Reshaping a helical minibinder against a DUF3168 domain

The surface the binder covered was a patch of β-strands and an adjoining loop on a DUF3168 domain-containing protein from Mycobacteriales, where exposed leucines lay among polar and charged side chains. The binder, 65 residues long, rested two helices on it. Nothing here was measured: every structure and outcome is a computed prediction.

Target sequence: MIIDIEVFTISYLAPLGAVRAEMPNVPPTPFWLVTRISGSDDGITDWGTIQVDVFAATRDGARVAARAMHARMLALTAKTVVATDEGPARIDHRRTLLTPAYLDYQDENLRRYVARYELASRLTAHPI

Starting binder sequence: MSKELDASYAQQTREMVALKRRAEREAAGKSKGEQDRIEDALQKALTKTWNYYQKRAAEIKRRMQ

Computed backbone of the complex, before any changes:
């Protein structure tokens, strides 16, 4: 089974709440937007940079939601297995590139934090 | 072209990390009031950097067409 690191991340973070790859017109708050912004697979390893934008109605709400997401990302190990729509998946490499940072956002009703992580997963089917 | 976009995102990340590290060093041992001012300055600098690279990314994408 070959798993996209974006799909992996959405599935891994899903227990936090509304975690999606696309921003809805009216997002629930808190909301976690997962975007793969770089990287490629070479047929052996799918690796790249995942950006997580965290939104809430208040700065404190966004900060709490961002800390929860970051703590969950830090708890990720090579032993962590996540059920995804594409099957069970693991991550072989995780590195924090940017810890959650508070940024302005064009919608004045939303507050945003952003973080970035480098992830890699082997593109290997696992019957064993 | 996609390599140029990847490099731009990597450069953005390095600059934002450097800003956060500088603010952390400046805030060490400072009063609460000065730490608050340093954090405000950091937020403004991060937003300015973010906006610059959003514009740069849009420019790079436009050239790829």

Each trial was built on, and compared with, the running best, initially the starting design. All changes were to the binder.

1. D6N and K20M, both in helix 1, made the binder less likely to bind, by the model. K20 had hydrogen-bonded to the target's T99 and the backbone of T99 and P100. Methionine cannot donate such bonds and lay against the target's A101 instead. N6 only grazed the target's S38 and G39, whereas D6 had rested on S38. Either loss could have mattered.

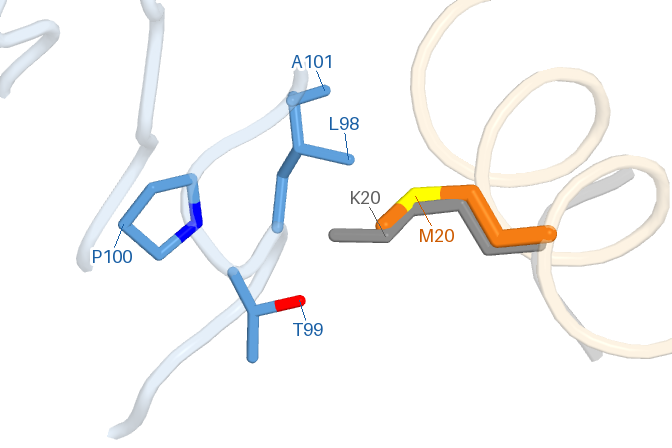
K20M beside target L98, T99, P100 and A101, with the old side chain gray, the new one orange and the target's residues blue. The close-ups each come from a single predicted structure, whose polar contacts are dashed; the text counts only contacts that most of the models share.

2. T13V and K20N in helix 1, with W50Y in helix 2, were predicted to destabilize the complex severely. No reliable pose emerged, so only the old contacts offered clues. Valine lacks the hydroxyl through which T13 could bond to the target's R116, asparagine has less reach than lysine, and tyrosine offers less surface than W50 had laid on the target's Q51, L103 and V114.

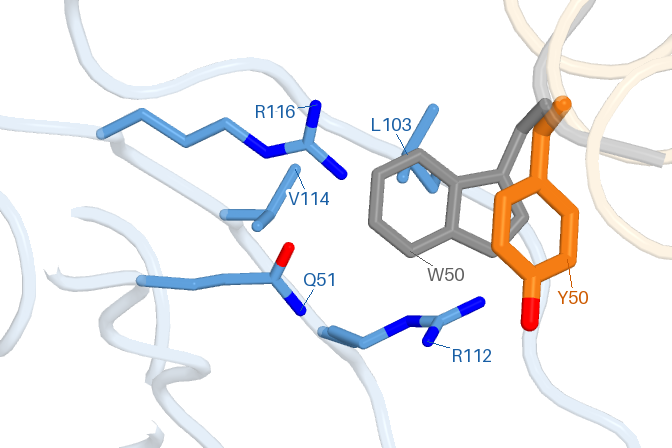
W50Y overlaid on the earlier pose, with target Q51, L103, R112, V114 and R116.

3. With Q12Y and Q43S, the model judged binding far less likely and could not place the binder with confidence. Q12 had hydrogen-bonded to the target's R116, while Q43, in helix 2, had touched the target's Y102 and bonded to D104. A bulky ring at 12 or a serine too short at 43 might have broken those links.

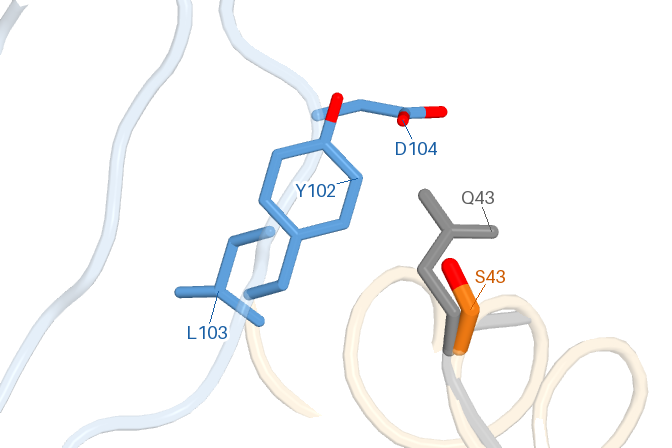
Q43S overlaid on the earlier pose, near target Y102, L103 and D104.

4. Y9F plus Q43E was predicted to destabilize the complex sharply, leaving its geometry uncertain. Y9, in helix 1, had lain against the target's I37 and made a backbone hydrogen bond with R116; phenylalanine kept the ring but dropped the hydroxyl. Glutamate at 43 would have faced the target's D104, plausibly turning a hydrogen bond into repulsion.

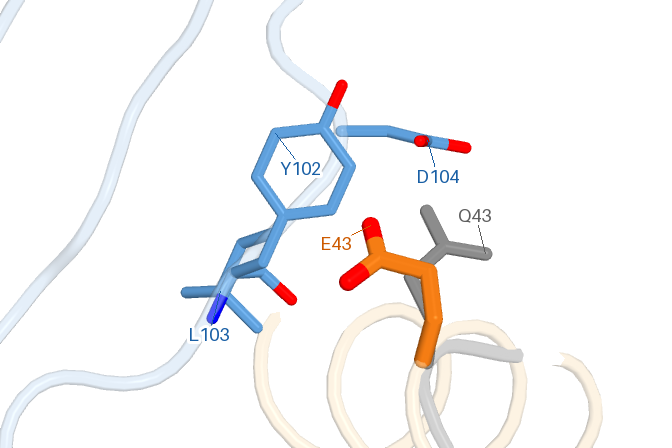
Target Y102, L103 and D104 around Q43E, superimposed on the earlier pose.

5. K20M, T47K and W50M together left the binder much less likely to bind, by the model, with no dependable placement. T47, in helix 2, had sat against the target's D104 and bonded to its backbone. Lysine complements an acid but may have been too long here. The other changes removed the donor at 20 and the broad ring at 50.

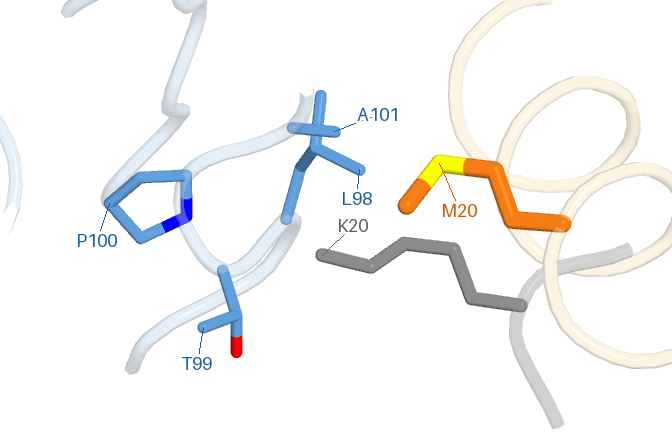
K20M with target L98, T99, P100 and A101.

6. Y9L, Q43R and L46Y brought a large predicted destabilization. The binder adopted a different pose: L9 met the target's P15, R43 its M1, and Y46 its M1, E86, G87 and P88. L46, in helix 2, had only brushed the target's A101, Y102 and L103. The new contacts apparently did not make up for those left behind.

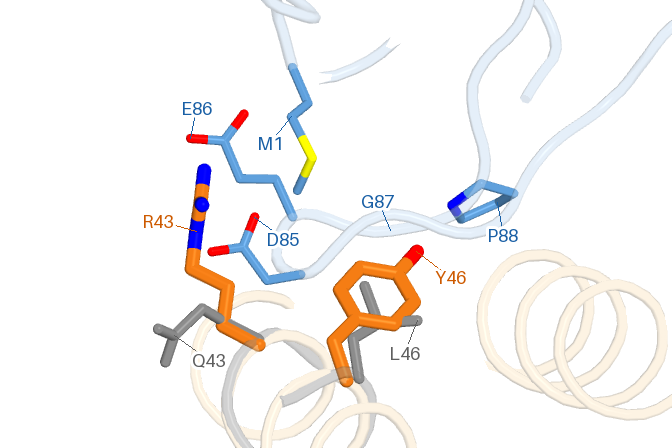
L46Y and Q43R, with the old binder superimposed on the new pose, near target M1, D85, E86, G87 and P88.

7. Q12M and L46M made binding far less likely in the model, and the pose became unreliable. Methionine at 12 could not replace glutamine's hydrogen bond to the target's R116. Position 46 had little target contact to lose, which casts suspicion on Q12M, though the changes were not separated.

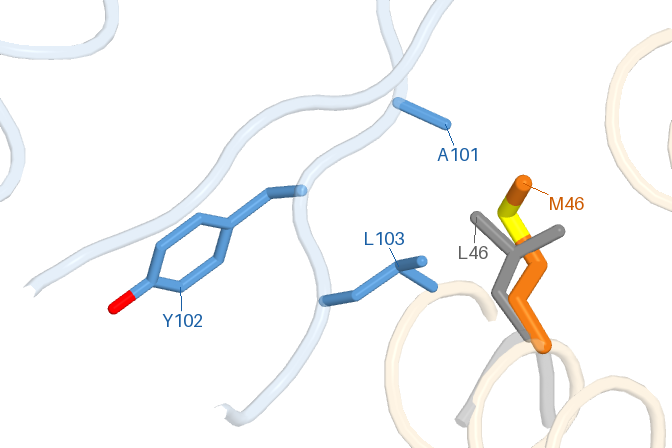
L46M overlaid on the earlier pose, beside target A101, Y102 and L103.

8. For D6L with V17L, both in helix 1, the prediction was a strongly destabilized complex with no trustworthy arrangement. D6 had touched the target's S38, and V17 its L98. Leucine would normally suit a hydrophobic neighbor like L98, so its shape, or the lost charge at 6, may have been responsible. The old contacts did not settle it.

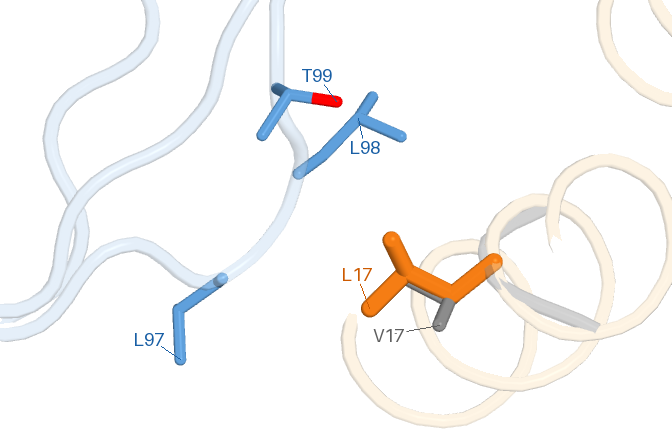
V17L superimposed on the earlier pose, with target L97, L98 and T99.

9. Q12D and V17T lowered the likelihood of binding, by the model. D12 turned the hydrogen bond with the target's R116 into a salt bridge, and T17 swapped packing on the target's L98 for a bond to the L97 backbone. Binder W50 gained contact with R112, while binder D6 left S38. Perhaps the new polar links were worth less than the lost packing.

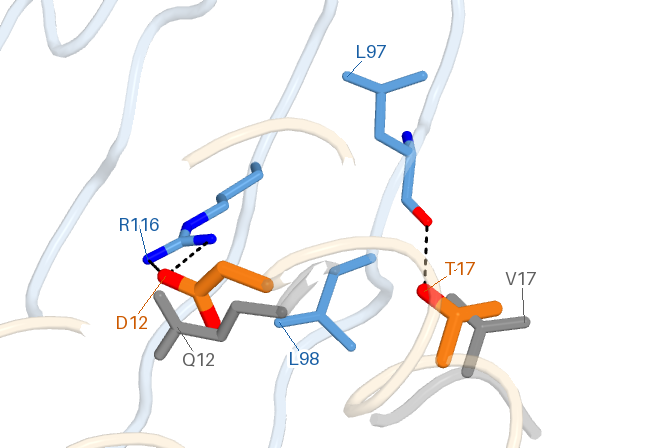
V17T and Q12D with target L97, L98 and R116.

10. K20Q and Q43H were predicted to stabilize the complex, and this design became the running best. Q20 kept the bonds to the target's T99, though not to P100. H43 still bonded to the target's D104, added a bond to the Y102 backbone, and lay along Y102, L103 and D104. Binder L46 settled onto A101, while W50 lost Q51. Histidine's flat, polar ring seemed well matched to this loop, but the credit belonged to the pair.

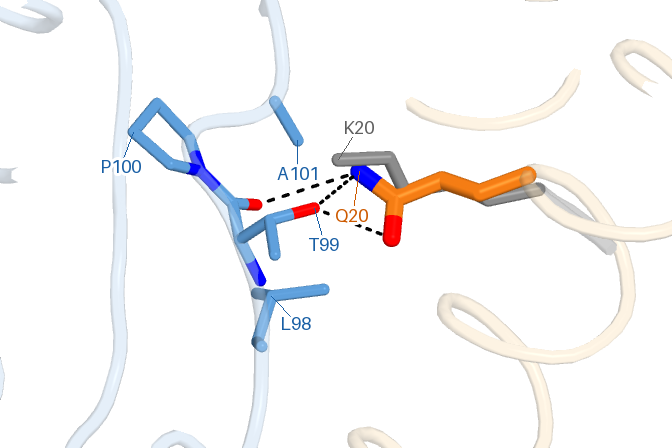
K20Q beside target L98, T99, P100 and A101.

11. After Q20E and L46D, the binder was far less likely to bind, by the model, and had no convincing pose. Glutamate would normally be unable to donate to the target's T99 backbone as Q20 could. Aspartate put a charge where L46 had covered the target's A101, probably a costly place to shed water.

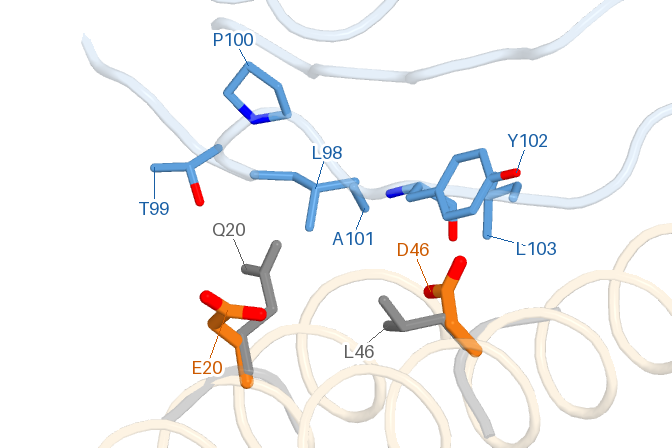
Q20E and L46D overlaid on the earlier pose, along target L98 through L103.

12. E39R and T47R, both in helix 2, were predicted to destabilize the complex greatly; the binder's position was unresolved. E39 had formed a salt bridge with the target's R59, so reversing its charge presumably caused repulsion. Like lysine earlier, arginine at 47 may have been too long for threonine's place against the target's D104.

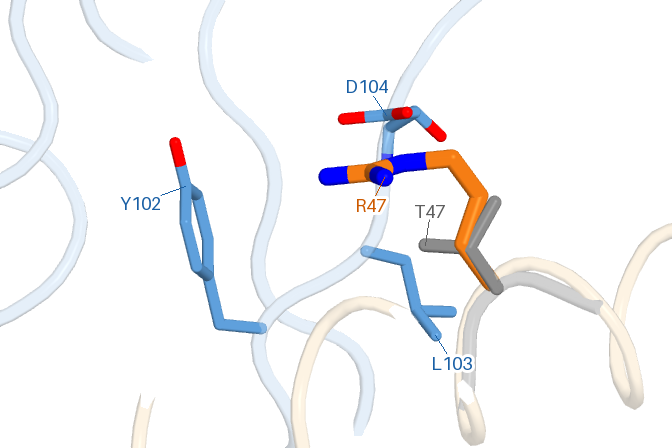
T47R superimposed on the earlier pose, near target Y102, L103 and D104.

13. The model rated a binder carrying Y9R and Q20H much less likely to bind, and found no firm pose. Arginine replaced the ring resting on the target's I37 and would have brought positive charge near its R116. Histidine at 20, though polar, may have lacked glutamine's flexibility for reaching the target's T99.

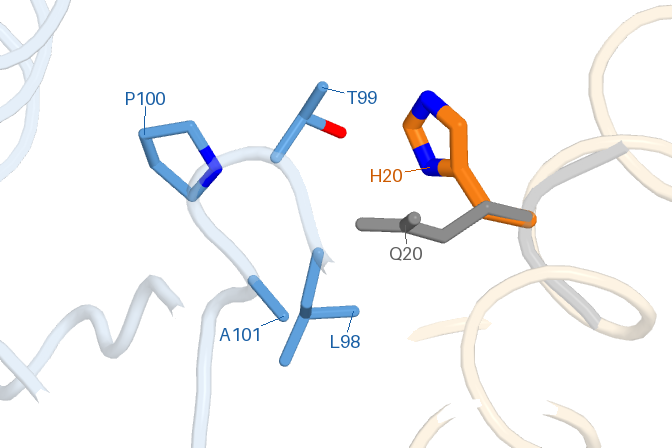
Q20H overlaid on the earlier pose, with target L98, T99, P100 and A101.

14. D6Y with L46V was predicted to destabilize the complex heavily, again without a credible pose. Tyrosine added bulk beside the target's S38. Valine, shorter than leucine and less comfortable in a helix, might have fallen short of the target's A101.

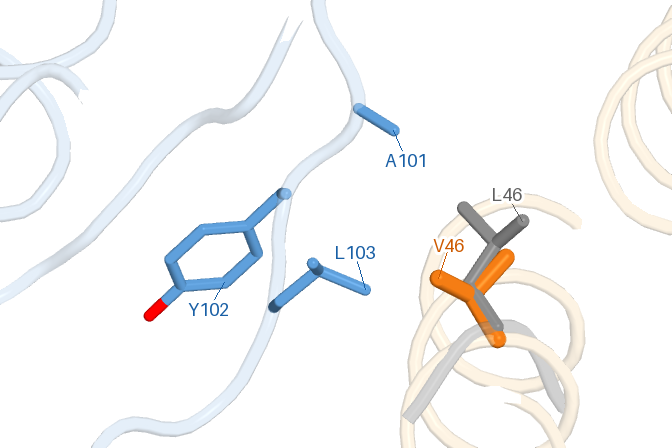
Target A101, Y102 and L103 beside L46V, superimposed on the earlier pose.

15. Q12E and Q20M left the binder about as likely to bind, by the model, and were not carried forward. E12 made a salt bridge with the target's R116, while M20 gave up the T99 bonds to rest on the target's A101. Binder L46 lost A101 and W50 regained Q51. Gains and losses may have canceled, but the bonds to T99 were evidently dispensable in this combination.

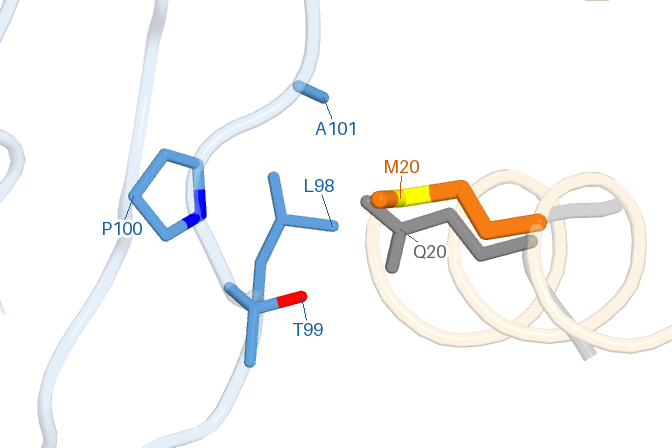
Q20M with target L98, T99, P100 and A101.

16. Y9F and M16A produced a large predicted destabilization and no well-defined complex. M16, in helix 1, had spanned the target's L98 and L103, and alanine probably left a gap over this hydrophobic patch. Y9F, which removed the hydroxyl near the target's R116, had also been part of trial 4 and could have contributed.

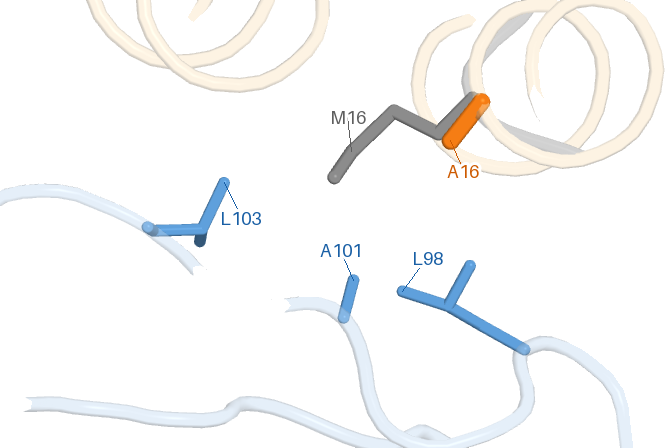
M16A overlaid on the earlier pose, near target L98, A101 and L103.

17. M1F, A28R and T47N made the binder more likely to bind, by the model, and all joined the running best. F1, at the N-terminus, lay on the target's I37 and S38, where methionine had made no lasting contact. N47 kept the bond to the target's D104 backbone, added one to its side chain, and touched L103. Binder E39 now also leaned on R59. Loop position 28 stayed clear of the target before and after, so F1 and N47 were the likelier contributors.

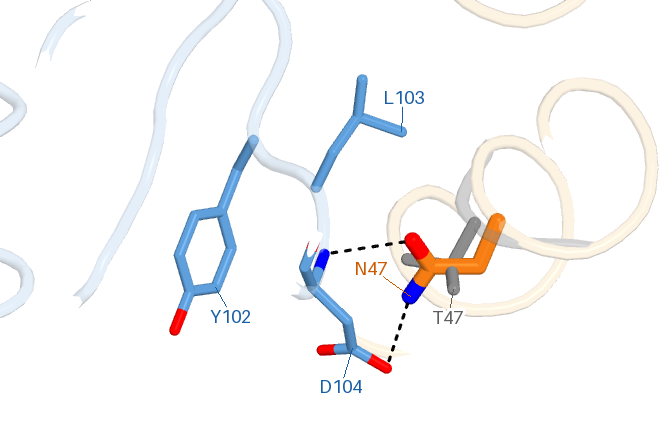
T47N beside target Y102, L103 and D104.

18. F1L, E39Q and L46I were predicted to destabilize the complex drastically, and confidence in the pose was lost. Leucine removed the ring from the target's I37 and S38. Glutamine could not keep E39's salt bridges, which by then reached the target's R59 and R63. Isoleucine's different branching may also have fitted the target's A101 poorly.

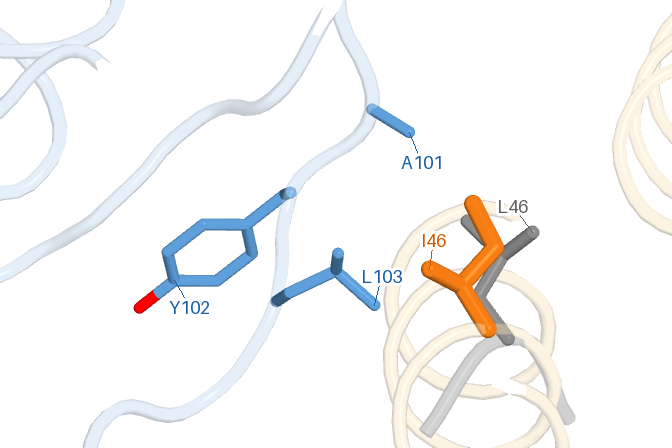
L46I superimposed on the earlier pose, with target A101, Y102 and L103.

The overall best came from trial 17 and carried M1F, K20Q, A28R, Q43H and T47N. By the model, it was far more likely to bind than the start, and its interface was confidently predicted.

Final binder sequence: FSKELDASYAQQTREMVALQRRAEREARGKSKGEQDRIEDALHKALNKTWNYYQKRAAEIKRRMQ

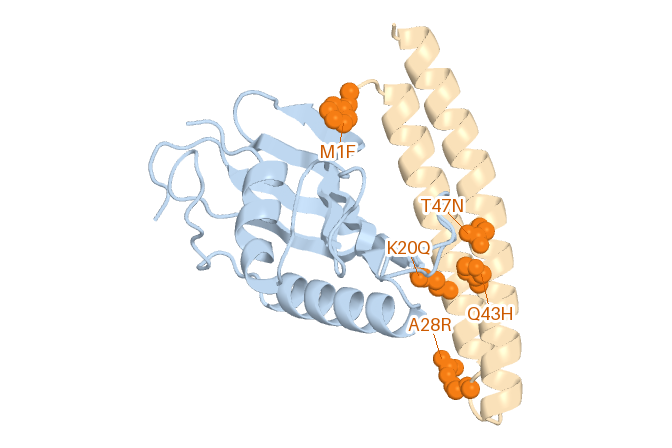
The whole final complex, with the target pale blue, the binder pale orange and side chains that differ from the start as orange spheres.

Since changes always came in groups, the preferences at single positions remain inferences. The predictions favored a hydrophobic center, with binder M16 and V17 on the target's L98, W50 over L103 and V114, and L46 on A101. They also favored aromatic rings at binder positions 1 and 9 against the target's I37, with tyrosine retained at 9.

Around that center, the model preferred polar partners: binder Q12 and T13 for the target's R116, an acid at 39 for R59 and R63, and medium-sized hydrogen bonders, H43 and N47, for the Y102 to D104 loop. Glutamine at 20 suited the target's T99, although methionine there was tolerated alongside glutamate at 12.

The predictions argued against combinations that shrank M16 or W50, made V17 polar, removed the charge at 39, put acids at 43 or 46, or placed long basic side chains at 47.